# Fitting a minibinder to a DUF3990 domain-containing protein

How does a binder cover a surface where greasy and charged groups lie side by side? This site, on a DUF3990 domain-containing protein from Selenomonas ruminantium, mixes leucine, valine, methionine and alanine with positively charged arginine and lysine.

Target sequence: MKLYHGTDLFSAEQILQKGIDISAGRKGLDFGTGFYVTPRLTQAIIWAKGTLAPCVLSMELDEDGLIIKGFDKPNKEWAEFVVRNRLRLPVCVDYDCVYGPMADYGVSRMYAKYMANKLTVEQAIEKVRQDTNGWQWVVLTERAVKNVHDIRKVEI

Starting binder: MKSFKEQYEEFIKEFSDESDYFDSILFLFIVIKTYNLSPEEREFIKEAMRELKEKFANSSDPEELLELLKEIVKMLE

Backbone model:
Amino acid sequence: MKLYHGTDLFSAEQILQKGIDISAGRKGLDFGTGFYVTPRLTQAIIWAKGTLAPCVLSMELDEDGLIIKGFDKPNKEWAEFVVRNRLRLPVCVDYDCVYGPMADYGVSRMYAKYMANKLTVEQAIEKVRQDTNGWQWVVLTERAVKNVHDIRKVEI
Amino acid sequence: MKSFKEQYEEFIKEFSDESDYFDSILFLFIVIKTYNLSPEEREFIKEAMRELKEKFANSSDPEELLELLKEIVKMLE
């Protein structure tokens, strides 16, 4: 499948020369520490334009033999996974890739209200669903990195 | 594996934006619901709540955050 990574020019050149480094990722992100990509070119451009020297990379992921967790929409399972990763709490790390909706800071607010019995889980998820925009994949393991091919710059 | 005390202390050092207020509350809820807390661990959580009350004064909606803290107090008692 075709995927895009939006970043700065220096980071893009490091990826082109040295490959993907999943250990270099930030801690406390939605789906954990890894290499974040999207099937949506426009979203990768937005990610890149947050930097001083925007660069977009395209690549192909071969999904064969990978353990992939998909979240088709915001739900309780997705919200728990996102929250635990953001808090750096223990999560199941058996996945090579995770994909699903991007979360904003509103997921923590709504989940905290759920835990405090101020909302049902259904009410919390409905409010989060209204605020979610974007779609992301994360590459979490060296096995998944080896299945990424054809990394190249895209004119933007 | 790091204890939840160590994880909380690392998290609070990076405390910088509006989501961190809710994440700190959520951290405490998860710990209380997940673990059998010793008296010493209960005291750690009470001290964390006192520190958070001071930080909440800088948030955009301190009353919402304080209301959520009241629920944590009920769970400890």

Every structure here is computed, and each mutation's effect is inferred from the predicted interface rather than measured.

The binder has 77 residues, and every target residue mentioned has a higher number than that. Initially, binder helix 2 lies across the target's nonpolar residues, while glutamates on helix 4 pair with target Arg109, Lys113 and Lys118. Each step mutates the template, meaning the best design so far, and is compared with it.

## Step 1: Phe22 to Trp

With Phe22 to Trp, predicted binding comes out about equal to the template's. This helix 2 phenylalanine rests against target Ser108 and Arg109. Tryptophan keeps both and reaches Tyr105, but binder Leu68 loses touch with Ala112 and Lys113. Gain and loss may cancel, and the template stays.

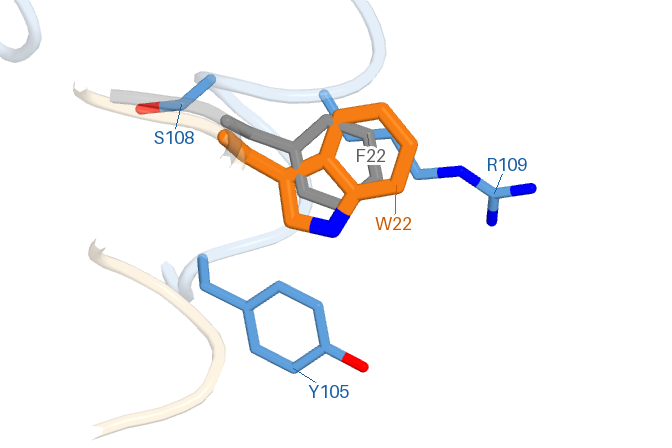
Phe22 to Trp, with the old side chain gray, the new one orange, and target Tyr105, Ser108 and Arg109 blue. Only one of the repeated predictions is pictured each time, with dashes for its possible hydrogen bonds; some don't hold up in repeat predictions, and the text doesn't count them.

## Step 2: Asp23 to Thr

Asp23 to Thr is tried, and modelled binding holds steady. On helix 2, either side chain touches target Leu87 and hydrogen-bonds to Ser108, suggesting that a hydroxyl can stand in for the carboxylate here. The template keeps Asp23.

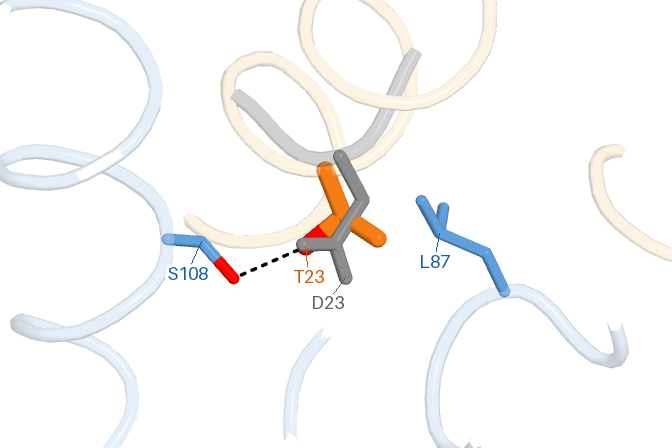
Asp23 to Thr beside target Leu87 and Ser108.

## Step 3: Leu26 to Asp and Leu68 to Pro

The model suggests that Leu26 to Asp with Leu68 to Pro leaves affinity far lower than before. In the template, Leu26 meets target Val83, Tyr111 and Ala112, and Leu68 meets Ala112 and Lys113. The variant cannot be placed reliably. Burying a charge or disrupting helix 4 with proline could each be responsible, and both mutations are discarded.

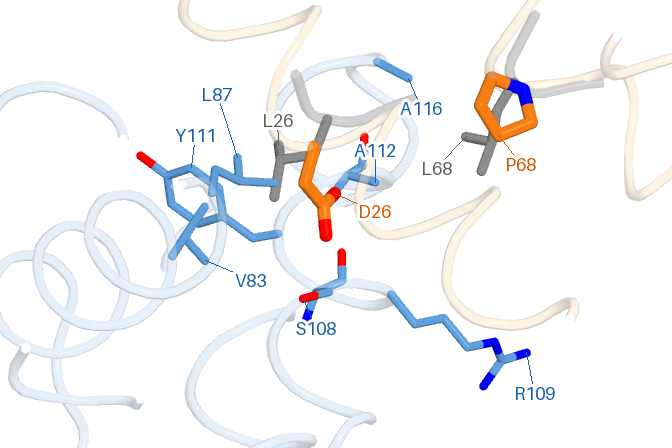
Leu26 to Asp and Leu68 to Pro, overlaid on the template's pose near target Val83, Tyr111 and Ala112.

## Step 4: Asp20 to Asn

Against the target, Asp20 to Asn makes for a better predicted binder. This loop position has no stable target contact before or after, and neighboring Ser19 loses its contact with target Tyr105. The mutation removes a negative charge, but the contacts do not explain the gain. Asn20 enters the template.

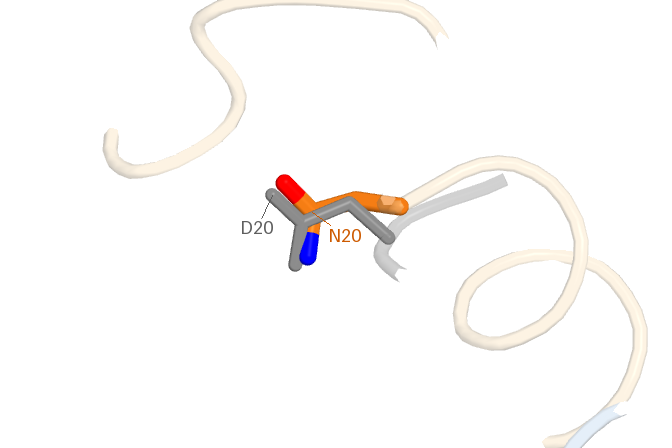
Asp20 to Asn, with no target residue near enough to draw.

## Step 5: Phe29 to Ala

With Phe29 to Ala, computed binding comes out stronger. The helix 2 ring lies against target Met115 and Ala116. Alanine keeps only Met115, while binder Ile72 now reaches Ala116. Removing bulk may let the surrounding helices settle more comfortably, and Ala29 is carried forward.

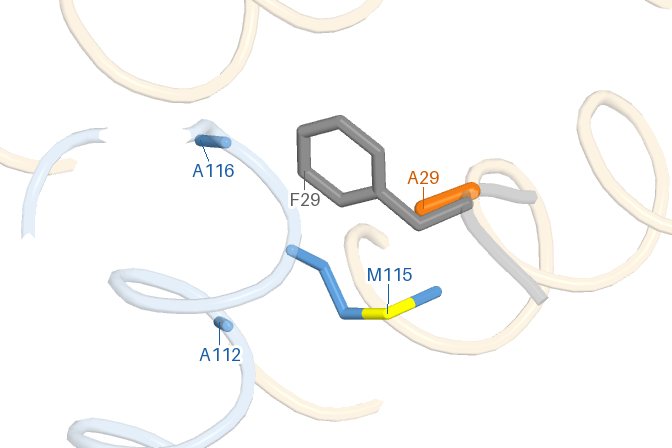
Phe29 to Ala beside target Ala112, Met115 and Ala116.

## Step 6: Ile30 to Met and Glu71 to Leu

Ile30 to Met and Glu71 to Leu are tried together, and predicted binding drops. On helix 2, methionine keeps isoleucine's contact with target Leu89 and adds Arg84 and Met115. On helix 4, leucine still touches Ala116 and Lys118 but cannot make glutamate's salt bridge to the lysine. Either mutation could carry the cost, and neither is kept.

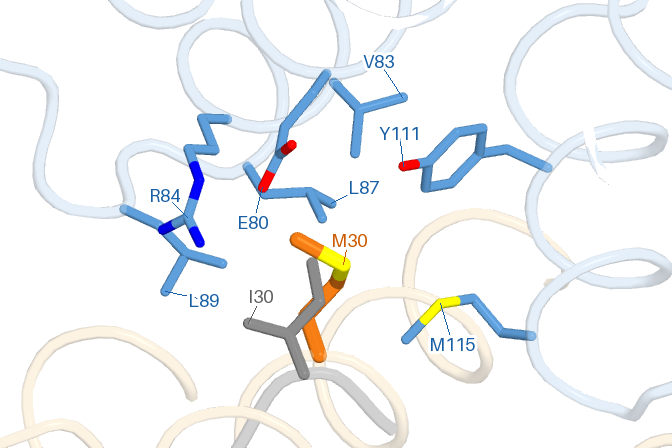
Ile30 to Met among target residues including Arg84, Leu89 and Met115.

## Step 7: Lys13 to Arg and Phe22 to Trp

The model suggests that Lys13 to Arg with Phe22 to Trp lowers affinity. Position 13, on helix 1, has no lasting target contact with either side chain. Trp22 this time keeps Arg109 but loses Ser108, while binder Leu68 gains Ala112 and Lys118. Tryptophan alone was neutral on an earlier template, so the cause remains uncertain. The pair is dropped.

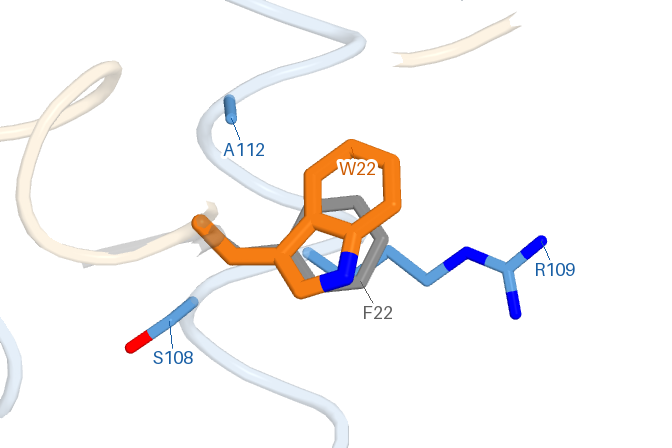
Phe22 to Trp beside target Ser108, Arg109 and Ala112.

## Step 8: Ile30 to Glu

Ile30 to Glu makes for a far worse binder in the prediction. Glutamate retains the contact with target Leu89 and forms a salt bridge to Arg84, and binder Leu68 gains Ala112. The new ion pair probably cannot repay the cost of stripping water from a carboxylate in these greasy surroundings. Ile30 stays.

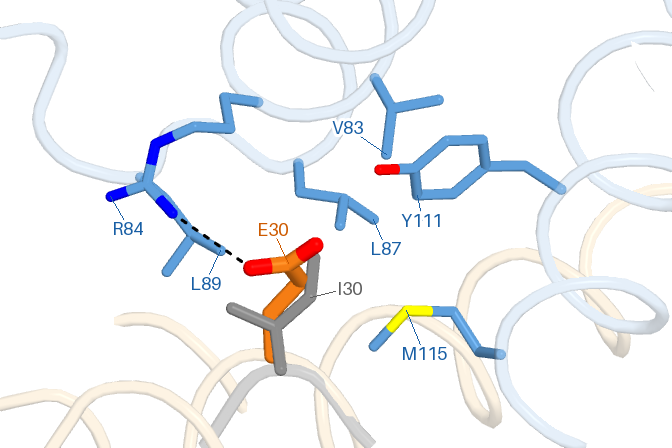
Ile30 to Glu near target Val83, Arg84 and Leu89.

## Step 9: Glu64 to Arg

With Glu64 to Arg, predicted binding comes out far weaker. This helix 4 glutamate forms salt bridges with target Arg109 and Lys113, whereas the variant finds no dependable binding position. Reversing the charge likely turns attraction into repulsion, and the template is unchanged.

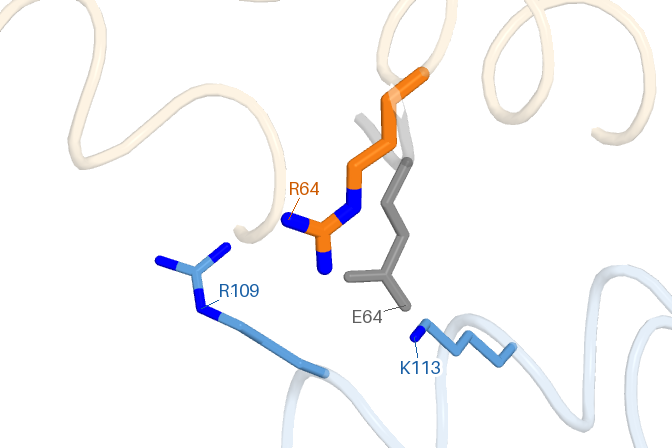
Glu64 to Arg with target Arg109 and Lys113.

## Step 10: Ile30 to Thr

Ile30 to Thr is tried, and binding falls according to the model. Both side chains branch near the backbone and touch target Leu89, so the contacts alone do not explain the loss. Threonine is smaller and more polar, which may suit this patch less well. It is not kept.

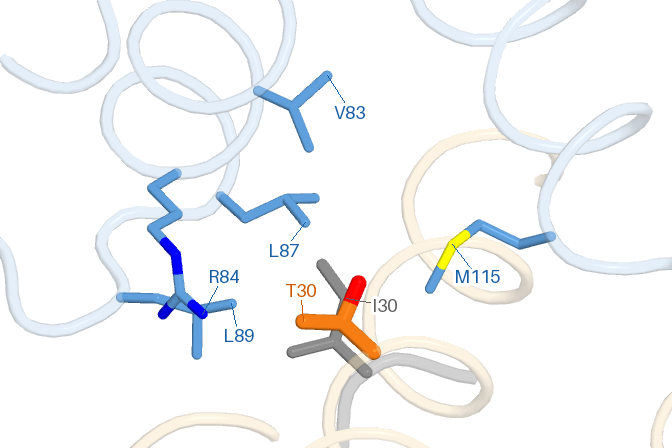
Ile30 to Thr near target Leu87, Leu89 and Met115.

## Step 11: Gln7 to Ile

The model suggests that Gln7 to Ile leaves affinity higher than before. Glutamine on helix 1 only grazes target Arg88 and Leu89, while isoleucine settles against Arg88. Binder Phe4 also gains Leu89, and binder Tyr35 hydrogen-bonds to Arg84. A nonpolar side chain may seat helix 1 better against this target loop. Ile7 joins the template.

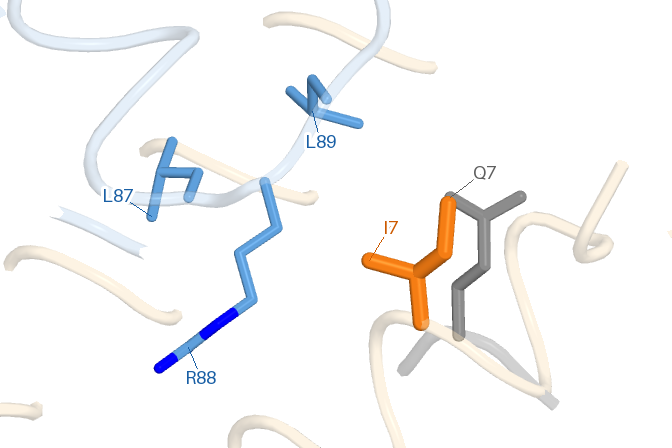
Gln7 to Ile beside target Leu87, Arg88 and Leu89.

## Step 12: Phe11 to Gln and Lys33 to Arg

Together, Phe11 to Gln and Lys33 to Arg make for a better modelled binder. On helix 1, phenylalanine leans on target Leu87, whereas glutamine hydrogen-bonds to that residue's backbone and touches Arg88. Binder Phe15 picks up contact with Leu87. On helix 2, arginine preserves lysine's packing against Met115 and adds hydrogen bonds to the Met115 backbone and to Asn117. These polar links plausibly help, though neither mutation can be credited alone. Both are carried forward.

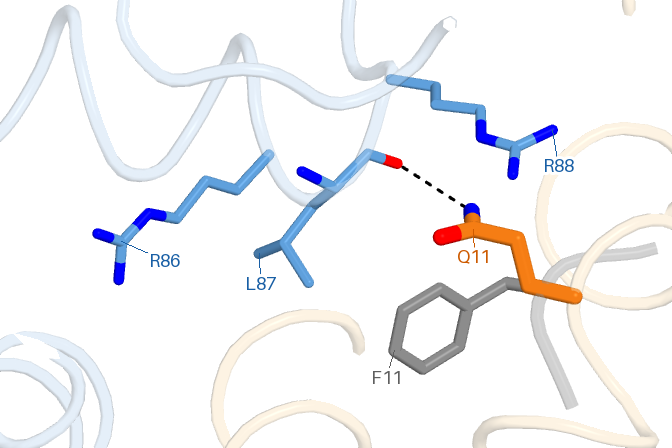
Phe11 to Gln beside target Arg86, Leu87 and Arg88.

## Step 13: Met75 to Ser

With Met75 to Ser, computed binding comes out weaker. Methionine reaches from helix 4 to target Ala116, but serine makes no persistent contact, and binder Arg33 loses its hydrogen bond to Asn117. Serine is probably too short to cover this edge of the site. Met75 remains.

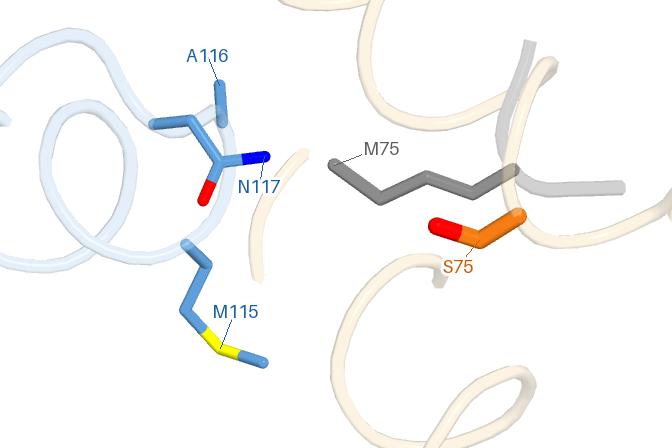
Met75 to Ser with target Met115, Ala116 and Asn117.

## Step 14: Phe27 to Met

Phe27 to Met is tried, and predicted binding drops sharply. The helix 2 ring spans target Leu87 and Leu89, while methionine reaches only Leu87. Binder Phe4, Ile7 and Arg33 also lose their respective contacts with Leu89, Arg88 and Asn117. A broad, rigid ring may brace the interface in a way that a flexible chain cannot. Phe27 stays.

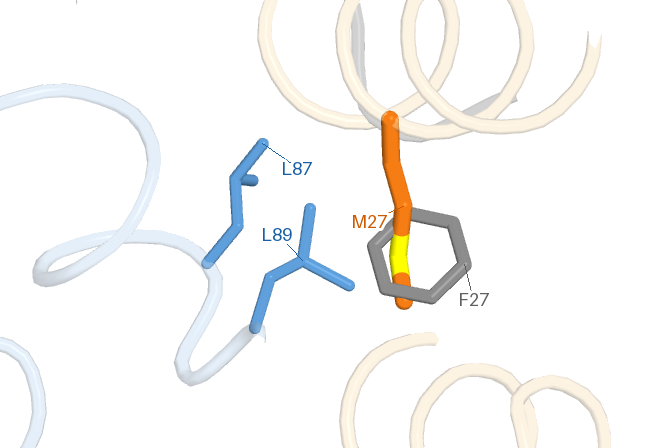
Phe27 to Met beside target Leu87 and Leu89.

## Step 15: Glu64 to Gln

The model suggests that Glu64 to Gln leaves affinity far lower. The salt bridges to target Arg109 and Lys113 give way to a hydrogen bond with Lys113. Binder Leu26 gains Met115, but Phe15 loses Leu87 and Arg33 loses Asn117. Because glutamine nearly matches glutamate in shape, this result and the earlier arginine both point to a need for negative charge. Glu64 is retained.

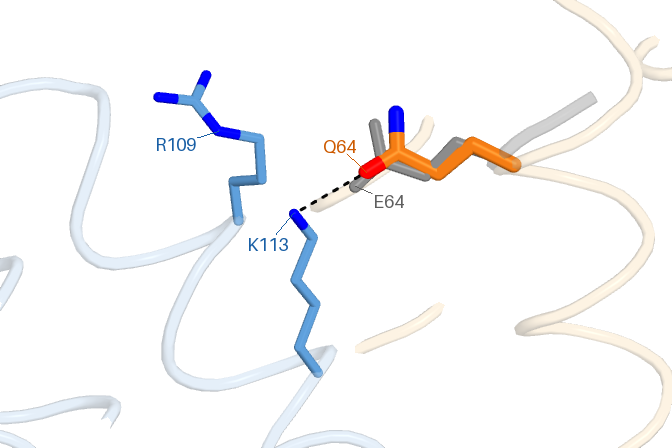
Glu64 to Gln with target Arg109 and Lys113.

## Step 16: Leu26 to His

Leu26 to His is expected to make for a far worse binder. In the template, leucine nestles among target Val83, Leu87, Ser108, Tyr111 and Ala112. With histidine, no reliable bound arrangement emerges. Its polar ring probably fits this largely nonpolar hollow poorly, as the earlier aspartate may have. Leu26 stays.

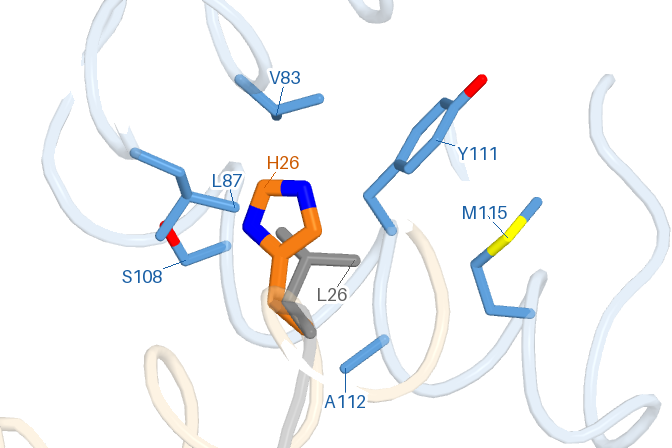
Leu26 to His, overlaid on the template's pose near target Val83, Leu87, Tyr111 and Ala112.

## Step 17: Asp23 to Thr and Arg33 to Gln

With Asp23 to Thr and Arg33 to Gln, predicted binding comes out far weaker. Threonine now only brushes target Leu87 and Ser108, without aspartate's hydrogen bond. Glutamine still touches Met115 but lacks arginine's bonds to its backbone and to Asn117. Binder Ile7 also loses Arg88, and Thr34 its hydrogen bond to Arg84. Threonine's earlier neutrality casts suspicion on Gln33, but the template has since changed, so both may contribute. Neither is kept.

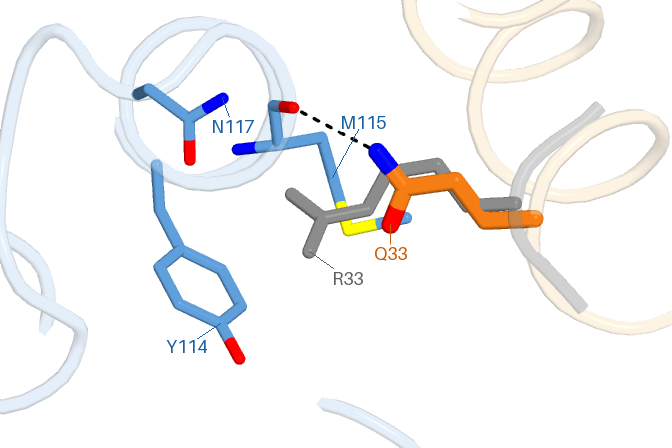
Arg33 to Gln beside target Tyr114, Met115 and Asn117.

## The resulting design

The best design is the template from step 12, carrying Gln7 to Ile, Phe11 to Gln, Asp20 to Asn, Phe29 to Ala and Lys33 to Arg. It is predicted to bind far better than the starting design, with a confidently modelled interface.

Final sequence: MKSFKEIYEEQIKEFSDESNYFDSILFLAIVIRTYNLSPEEREFIKEAMRELKEKFANSSDPEELLELLKEIVKMLE

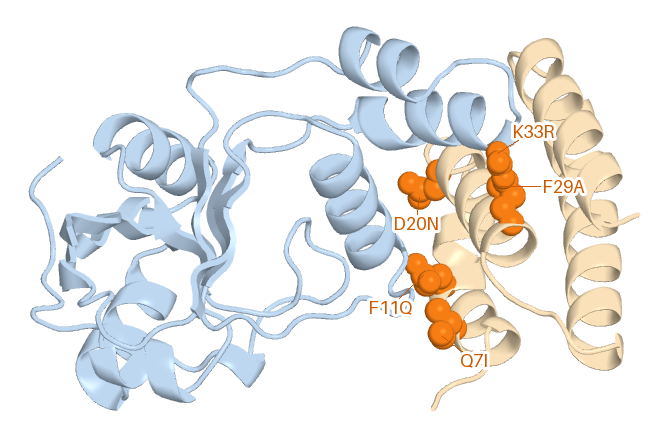
The final complex, with the target pale blue, the binder pale orange and side chains that differ from the start as orange spheres.

## What this target wants

The predictions favor a nonpolar center on binder helix 2: leucine at 26 in the hollow around target Val83 and Tyr111, phenylalanine at 27 across Leu87 and Leu89, and isoleucine at 30 against Leu89 and Met115. At 29, small alanine is preferred to phenylalanine.

Around that center, they favor a negative charge at 64 facing target Arg109 and Lys113, a long nonpolar side chain at 75 reaching Ala116, and isoleucine at 7 against Arg88. Binder Glu67 and Glu71 pair with Lys118, though neither is tested alone. Gln11 and Arg33, favored as a pair, hydrogen-bond to the target's backbone, while Asn20 is favored without an evident contact.

The changes to avoid, by these predictions, are polar or charged residues at 26 and 30, loss of the ring at 27, a short polar residue at 75, and neutralizing or reversing the charge at 64.